The target is an EfeO-type cupredoxin-like domain-containing protein from Myxococcia.

Target sequence: MRTTNGSRTRARSALALVALIAAAVGCHGPMHGGHHGFTSDTGTIQVVTTEIGGKNVFIPSTIVVTSGHPVKLSIFNTTDVPHGFAIPALNVAEVLPAKAEHEIELPALEGHQVLQIKCHLHEKHRTATLVVLPAREGH

Starting antibody Fv, numbered sequentially along each chain: VH: EVQLVESGGGLIQPGGSLRLSCAASGLTDNDYDMHWVRQAPGKGLEWVSVLKFNGNIYYADSVKGRFTISRNNSKNTLYLQMNSLRAEDTAIYYCARYEDAEDVSWGQGTLVTVSS VL: DIQMTQSPSSVSASVGDRVTITCRASQGINTLVAWYQQKPGKAPQLLIYAAAYLASGVPPRFSGSGSGTDFTLTITSLQPEDFASYYCQQSNFDYPWTFGGGTKVEIK

Co-folded model of the target and the binder:
Amino acid sequence: MRTTNGSRTRARSALALVALIAAAVGCHGPMHGGHHGFTSDTGTIQVVTTEIGGKNVFIPSTIVVTSGHPVKLSIFNTTDVPHGFAIPALNVAEVLPAKAEHEIELPALEGHQVLQIKCHLHEKHRTATLVVLPAREGH
Amino acid sequence: EVQLVESGGGLIQPGGSLRLSCAASGLTDNDYDMHWVRQAPGKGLEWVSVLKFNGNIYYADSVKGRFTISRNNSKNTLYLQMNSLRAEDTAIYYCARYEDAEDVSWGQGTLVTVSS
Amino acid sequence: DIQMTQSPSSVSASVGDRVTITCRASQGINTLVAWYQQKPGKAPQLLIYAAAYLASGVPPRFSGSGSGTDFTLTITSLQPEDFASYYCQQSNFDYPWTFGGGTKVEIK
Repeated sequence: MRTTNGSRTRARSALALVALIAAAVGCHGPMHGGHHGFTSDTGTIQVVTTEIGGKNVFIPSTIVVTSGHPVKLSIFNTTDVPHGFAIPALNVAEVLPAKAEHEIELPALEGHQVLQIKCHLHEKHRTATLVVLPAREGH
Repeated sequence: EVQLVESGGGLIQPGGSLRLSCAASGLTDNDYDMHWVRQAPGKGLEWVSVLKFNGNIYYADSVKGRFTISRNNSKNTLYLQMNSLRAEDTAIYYCARYEDAEDVSWGQGTLVTVSS
Repeated sequence: DIQMTQSPSSVSASVGDRVTITCRASQGINTLVAWYQQKPGKAPQLLIYAAAYLASGVPPRFSGSGSGTDFTLTITSLQPEDFASYYCQQSNFDYPWTFGGGTKVEIK
């Protein structure tokens, strides 16, 4: 009789990582709101959850947003198992299906916050940080 | 393949002590949580304690102050020291290895009977 | 502590039947629910994690659903090897872990 950890190949899925980091921080154009990290041309923040060297990580590990408007995230899970994307302070907990992209929208947030992002399915998954900066006055 | 074998159960009078062992094989590291879960005869499952990968320890209120969980990593063995035993502690005691939500392994259990 | 209220406590069913077991958490736990199968005289085995995901080797006739406080385990075509007890468990990293009272699935 086998245990539940039999045929999973988590450590072997790392090869797809690099394709998602081509979007540069500092995309130009009308992307007001101060979102920082890898973005698409539509302003959606791109995030990857993946395994590097036996460790599950979020890339990028720090996401900076500006208060006052909703934040769209697209999260791609490169691994063979589902992972979590949770922000406990906001009561957000989304399951990221294996080898699939999952989109979420966070509500408009108050500024001056530093919030933990974690995987609620894998406690040892390295955490990430959501930083919410105040909106610029007079804009 | 991970295998877990509990031992140390038996018959004991109320107020007595027992030490349970859970020997693990098929492991290459210590980066997982180990749990004790018990099941009284004819009843459901009740969580008892955890020793986490980071060394943090938690107990159910019903056993706090009487039971102590520990691990000897060189022997790959988990322990449950049970003191001041009561009749309601009578159960099959299982150890369980929690790697991740999708990866939980259980031993076969060891019976502890507490009666006069 | 989070209480898990499981129903029914038992089900009499025939091979081929659809069986539904429910579990209610006393407060919201997102999808942090596991389901275990326990055959007589054996240890529990993980069946479903994160409310809806099958553990390795679990046949597709098993499914789980739910989020928040209400969760369901369904067996769509009961097989002889499925006669066992089933437990839900809140698997939050806030301890203690708690189990539902169990559901015994028996042959009719």

All structures and binding effects described here come from computation, not from measurement.

## Step 1: H:99 and L:30

The heavy-chain mutation H:E99K, together with the light-chain mutation L:N30F, is predicted to impair binding. In CDR-H3, H:E99 forms a salt bridge with the target's K124 (target residues carry no chain prefix). Lysine trades this for a backbone hydrogen bond and brings in a like charge. In CDR-L1, L:F30 keeps the asparagine's contact with A93 and adds N91, and the pose shifts. The lost charge pair is a plausible cost, though either mutation could be responsible. The starting design remains the running best.

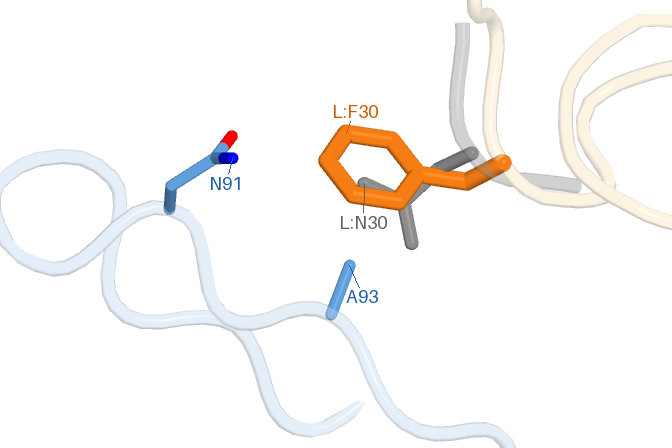
L:N30F beside N91 and A93, with the old side chain in gray, the new one in orange and target residues in blue. These views use one predicted model apiece and draw its polar contacts as dashes; the description keeps to bonds found in a majority of the models.

## Step 2: H:101 and L:93

H:A101S with L:F93Y leaves predicted binding about the same. H:A101 rests against L121 and shares a backbone hydrogen bond with it; serine still bonds to that backbone but loses the packing. In CDR-L3, L:Y93 keeps the contact with E123, adds H120, and hydrogen-bonds to the backbone of H120, L121 and H122. The pose moves, and L:N30 leaves A93. Gains and losses may cancel, and neither mutation is kept.

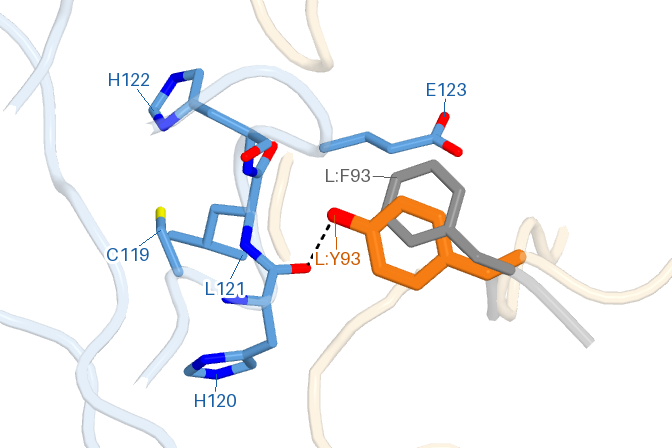
L:F93Y with the target stretch from C119 to E123.

## Step 3: H:99 and L:49

Combining H:E99L with L:Y49A is predicted to impair binding. Leucine cannot replace the salt bridge to K124, and alanine removes the framework ring that lies against P82. Neither new residue holds a steady contact, and the pose changes. Both losses probably matter, in unknown proportion. The starting design stays the running best.

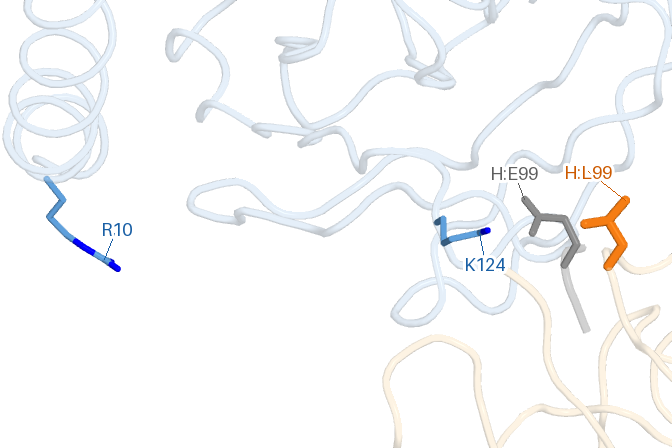
H:E99L with target residues R10 and K124.

## Step 4: H:33 and L:30

H:D33S and L:N30H together are predicted to improve binding. In CDR-H1, H:D33 places a negative charge close to E123, and serine turns this likely repulsion into a hydrogen bond. L:H30 keeps the contact with A93 while also lying against N91 and hydrogen-bonding to its backbone. As the pose adjusts, H:Y98 comes to rest on E123. Both changes make chemical sense, so neither can take sole credit. This design becomes the running best.

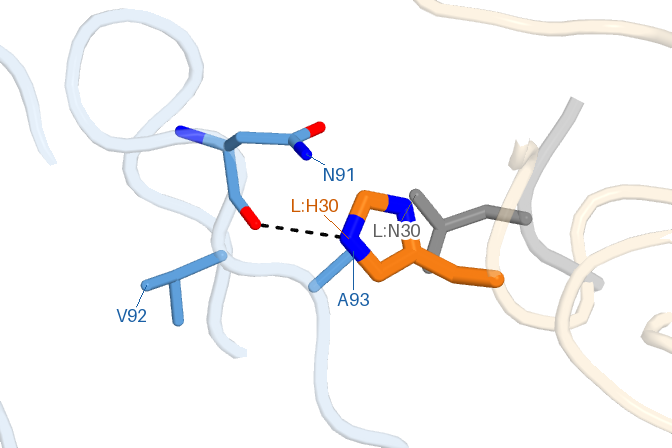
L:N30H beside target residues N91, V92 and A93.

## Step 5: H:32 and H:99

The pair H:Y32D and H:E99K is predicted to improve binding. H:Y32 has no steady contact, whereas aspartate there forms a salt bridge with K124. H:K99 gives up the glutamate's bridge and leaves the interface. H:D29 also gains a bridge to K124, while H:D31 loses its packing and backbone hydrogen bond there.

H:E99K also appears in the unfavorable step 1. The difference may be that CDR-H1 now supplies replacement acidic partners for K124. Both mutations are carried forward.

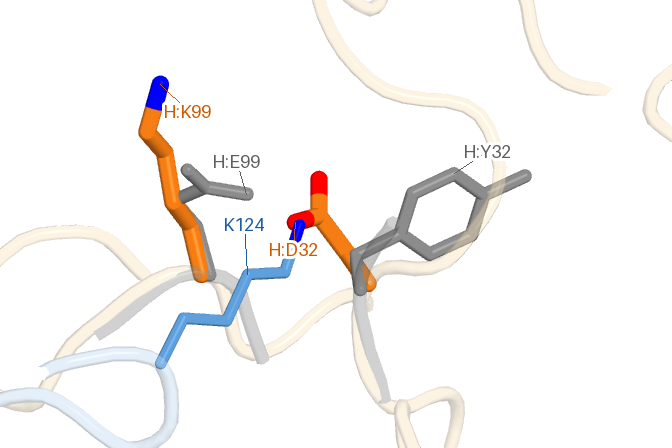
H:Y32D and H:E99K with target residue K124.

## Step 6: H:102, L:31 and L:32

Made together, H:E102D, L:T31S and L:L32S are predicted to improve binding. All three shorten a side chain. H:D102 loses the glutamate's hydrogen bond and packing with H122, L:S32 only grazes H120 where leucine sat against it, and L:31 brushes V95 as before. Elsewhere, H:D100 gains a hydrogen bond to the E123 backbone and L:F93 reaches N91.

The contacts at the mutated positions do not explain the gain, although smaller side chains may let their neighbors settle better. All three enter the running best.

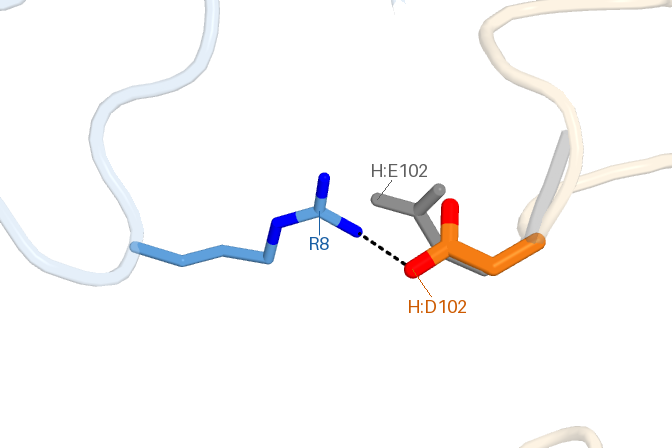
H:E102D with target residue R8, the old binder superimposed on the new pose.

## Step 7: H:100 and L:30

H:D100P with L:H30V is predicted to impair binding severely. Proline still touches H122 but loses the hydrogen bond to the E123 backbone. Valine contacts P88 and A93, but its side chain cannot reproduce the histidine's two hydrogen bonds to N91. The pose shifts: L:F93 moves from A86 and P88 to E123, L:Y95 bonds to E123, and H:Y98 loses it. Removing polar anchors from both chains may be what unsettles the interface. Both mutations are dropped.

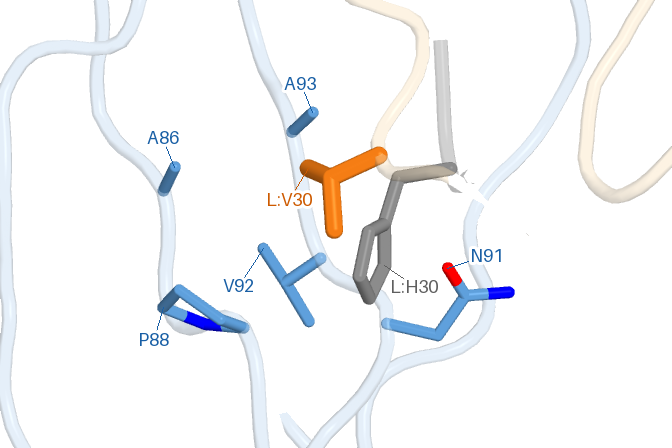
L:H30V with target residues A86, P88, N91, V92 and A93, the old binder superimposed on the new pose.

## Step 8: L:53 and L:93

Introducing L:Y53F and L:F93V is predicted to impair binding. In CDR-L2, L:F53 retains the tyrosine's contacts with P82 and V95. L:F93 covers A86, P88, N91 and A93 in the running best, and valine holds none of them. H:D100 also loses its bond to the E123 backbone. Uncovering that largely nonpolar patch seems the likelier cause, though it is not isolated. The running best is unchanged.

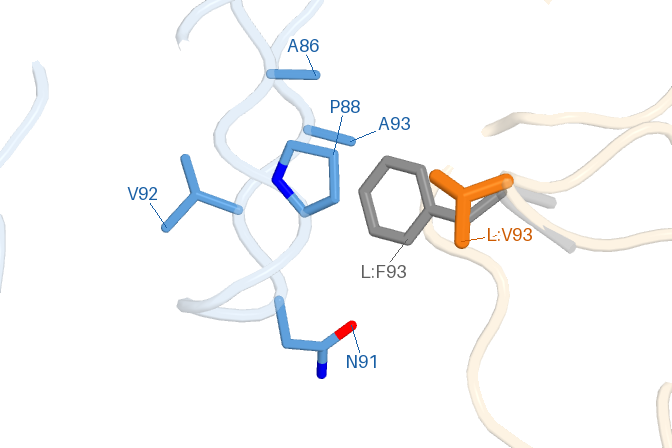
L:F93V with target residues A86, P88, N91, V92 and A93.

## Step 9: H:29 and H:100

With H:D29V and H:D100N, predicted binding is essentially unchanged. Valine loses the salt bridge to K124, and asparagine stays against H122 without bonding to the E123 backbone. H:D31 exchanges its bridge to K124 for a backbone hydrogen bond. These interactions appear dispensable here, perhaps because H:D32 still pairs with K124. Neither mutation is adopted.

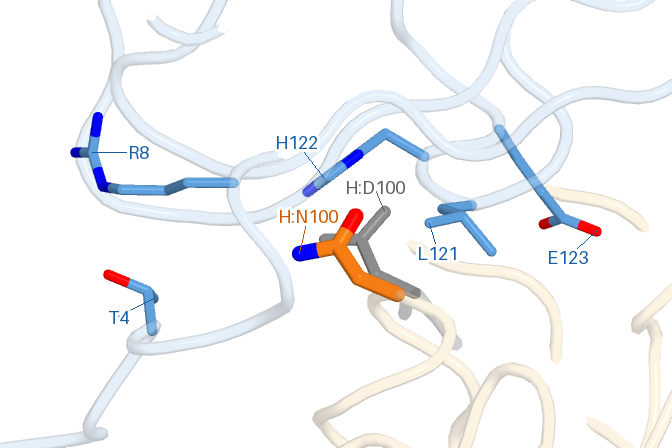
H:D100N with target residues T4, R8, L121, H122 and E123.

## Step 10: H:29, H:100 and L:30

The set H:D29F, H:D100N and L:H30F is predicted to impair binding. The heavy-chain contacts change just as in step 9. L:F30 spreads over N91, V92 and A93 but loses both hydrogen bonds to N91, and L:F93 slips off N91 too. The comparison suggests that extra nonpolar contact cannot replace the histidine's polar bonds, although H:29 also differs between the two steps. The running best stands.

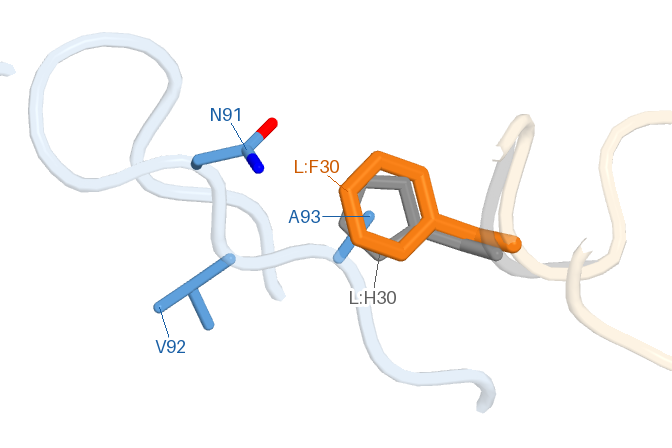
L:H30F beside target residues N91, V92 and A93.

## Step 11: H:33 and L:53

H:S33K plus L:Y53D is predicted to impair binding greatly. H:K33 replaces the serine's hydrogen bond with a salt bridge to E123, but H:K52 loses its own bridge to that residue. K124 also loses its bridge to H:D32 and its packing with H:F53. L:D53 keeps P82, loses V95 and places a charge against a nonpolar surface. Both the disturbance around E123 and the missing aromatic ring may contribute. Neither mutation is kept.

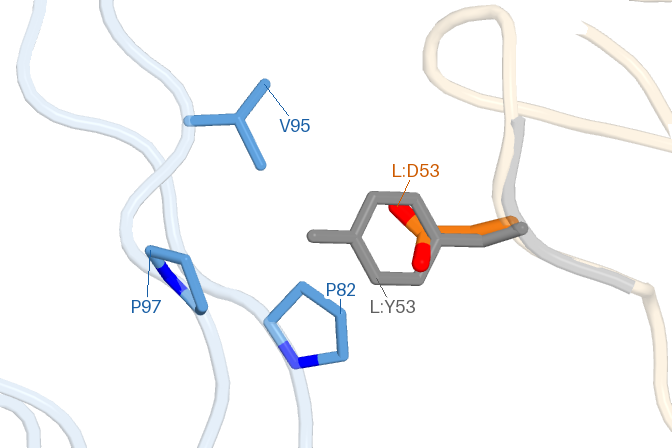
L:Y53D with target residues P82, V95 and P97.

## Step 12: H:32 and L:30

The reversion H:D32Y, paired with L:H30G, is predicted to impair binding sharply. Tyrosine loses the bridge to K124 and only skims E123. Glycine gives up the hydrogen bonds to N91 and keeps just faint contact with N91 and A93.

In the altered pose, H:D29 loses K124, H:D100 its bond to E123, and L:Y49 its contact with P82. New contacts from H:D31 to K124, and from H:S33 and H:K99 to E123, apparently do not compensate. The pair is discarded.

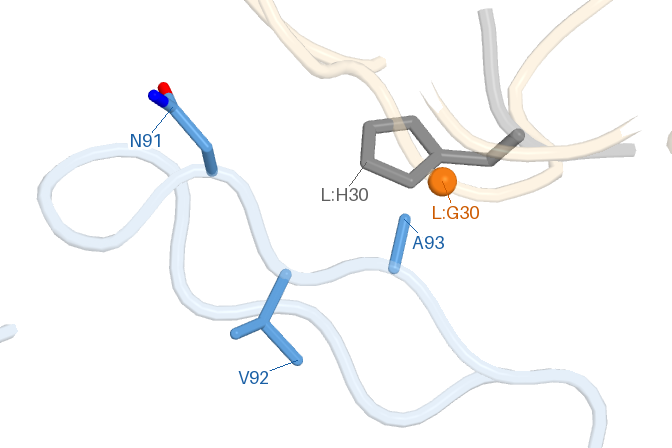
L:H30G beside target residues N91, V92 and A93.

## Step 13: H:33, H:103 and L:93

H:S33D, H:D103Q and L:F93L together have little predicted effect on binding. H:D33 returns a like charge to E123 but also packs against it, and H:103 has no steady contact in either form. L:L93 keeps P88, N91 and A93 while losing A86, and L:H30 drops one hydrogen bond to N91.

Leucine thus seems large enough to do most of the phenylalanine's work. The tolerance of H:D33 also hints that relieving repulsion is not the whole explanation for step 4. The running best stays as it is.

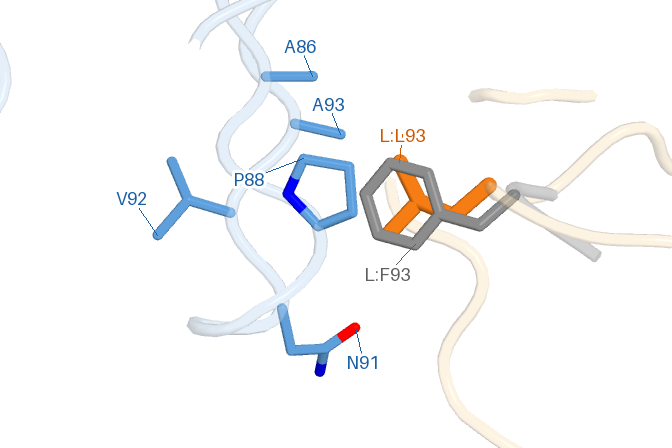
L:F93L with target residues A86, P88, N91, V92 and A93.

## Step 14: H:33 and L:91

Two tyrosine mutations, H:S33Y and L:S91Y, are predicted to impair binding strongly. H:Y33 hydrogen-bonds to E123 as serine does and adds packing, but E123 loses H:K52 and H:Y98, and K124 loses H:D32. L:Y91 gains only a glancing contact with L121, where serine has none. The resemblance to step 11 suggests that a large residue at H:33 displaces useful neighbors, though the bulk at L:91 could also cost something. Both are rejected.

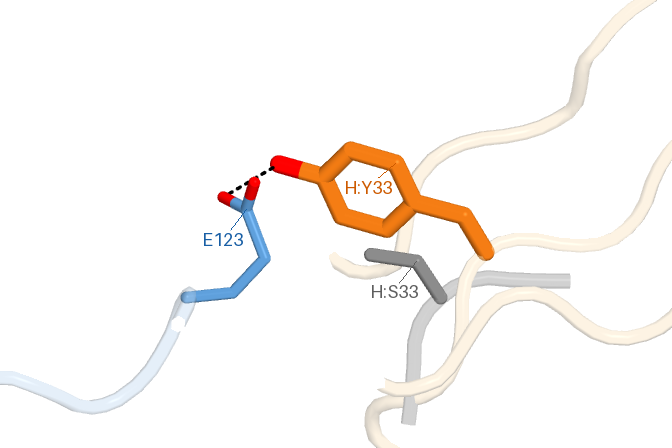
H:S33Y beside target residue E123.

## Step 15: H:53, H:103 and L:53

The combination of H:F53R, H:D103K and L:Y53F is predicted to impair binding. In CDR-H2, arginine lies against E123 and K124 as phenylalanine does, but the H:D32 bridge and the H:Y98 packing disappear. H:103 still has no steady contact. L:F53 adds P97 to P82 and V95, while L:A50 moves from L121 to V95. Positive charge beside K124 is a plausible cause, but L:Y53F is not cleared, since both designs containing it fare worse. None of the three is carried forward.

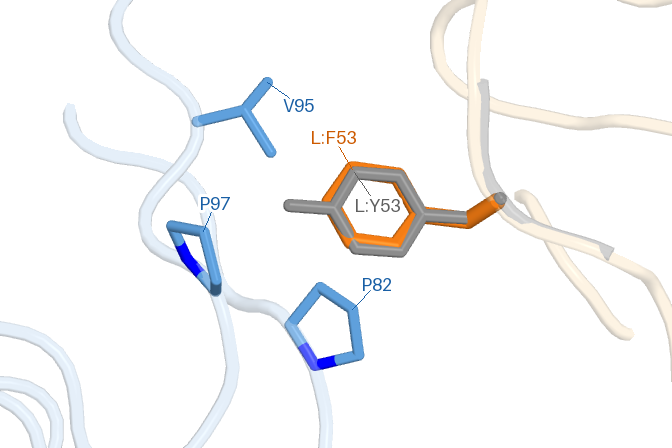
L:Y53F with target residues P82, V95 and P97.

## The final design

The overall best is the design from step 6, carrying H:Y32D, H:D33S, H:E99K, H:E102D, L:N30H, L:T31S and L:L32S. Together these are predicted to improve binding greatly over the start, and the interface is modelled with confidence.

Final sequence: VH: EVQLVESGGGLIQPGGSLRLSCAASGLTDNDDSMHWVRQAPGKGLEWVSVLKFNGNIYYADSVKGRFTISRNNSKNTLYLQMNSLRAEDTAIYYCARYKDADDVSWGQGTLVTVSS VL: DIQMTQSPSSVSASVGDRVTITCRASQGIHSSVAWYQQKPGKAPQLLIYAAAYLASGVPPRFSGSGSGTDFTLTITSLQPEDFASYYCQQSNFDYPWTFGGGTKVEIK

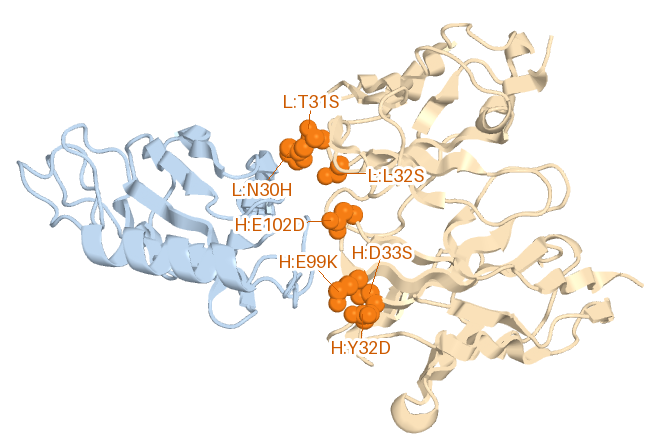
The final complex, with the target in pale blue, the binder in pale orange and the side chains that differ from the start as orange spheres.

## What the target wants

Every step changes several residues, so preferences at single positions are inferences. At the target loop from H120 to K124, the predictions favor acidic CDR-H1 residues around K124. H:D32 has the best support, while the bridges from H:D29 and H:D31 appear more expendable. E123 is best served by a small residue such as serine at H:33, alongside the positive H:K52 and the aromatic H:F53 and H:Y98. H:D100 and H:A101 complete this region, touching H122 and L121 and bonding to the loop's backbone.

On the light chain, the predictions favor histidine at L:30, which both packs against and hydrogen-bonds to the strand at N91. They also favor a sizeable hydrophobic residue at L:93, phenylalanine or possibly leucine, over P88, N91 and A93, and the tyrosines L:Y49 on P82 and L:Y53 on P82 and V95.

The predictions disfavor designs with bulk at H:33, arginine at H:53 or proline at H:100, and those that remove an acid from K124 at H:99 without supplying another. The same holds for glycine or nonpolar residues at L:30, aspartate at L:53, and a side chain as short as valine at L:93.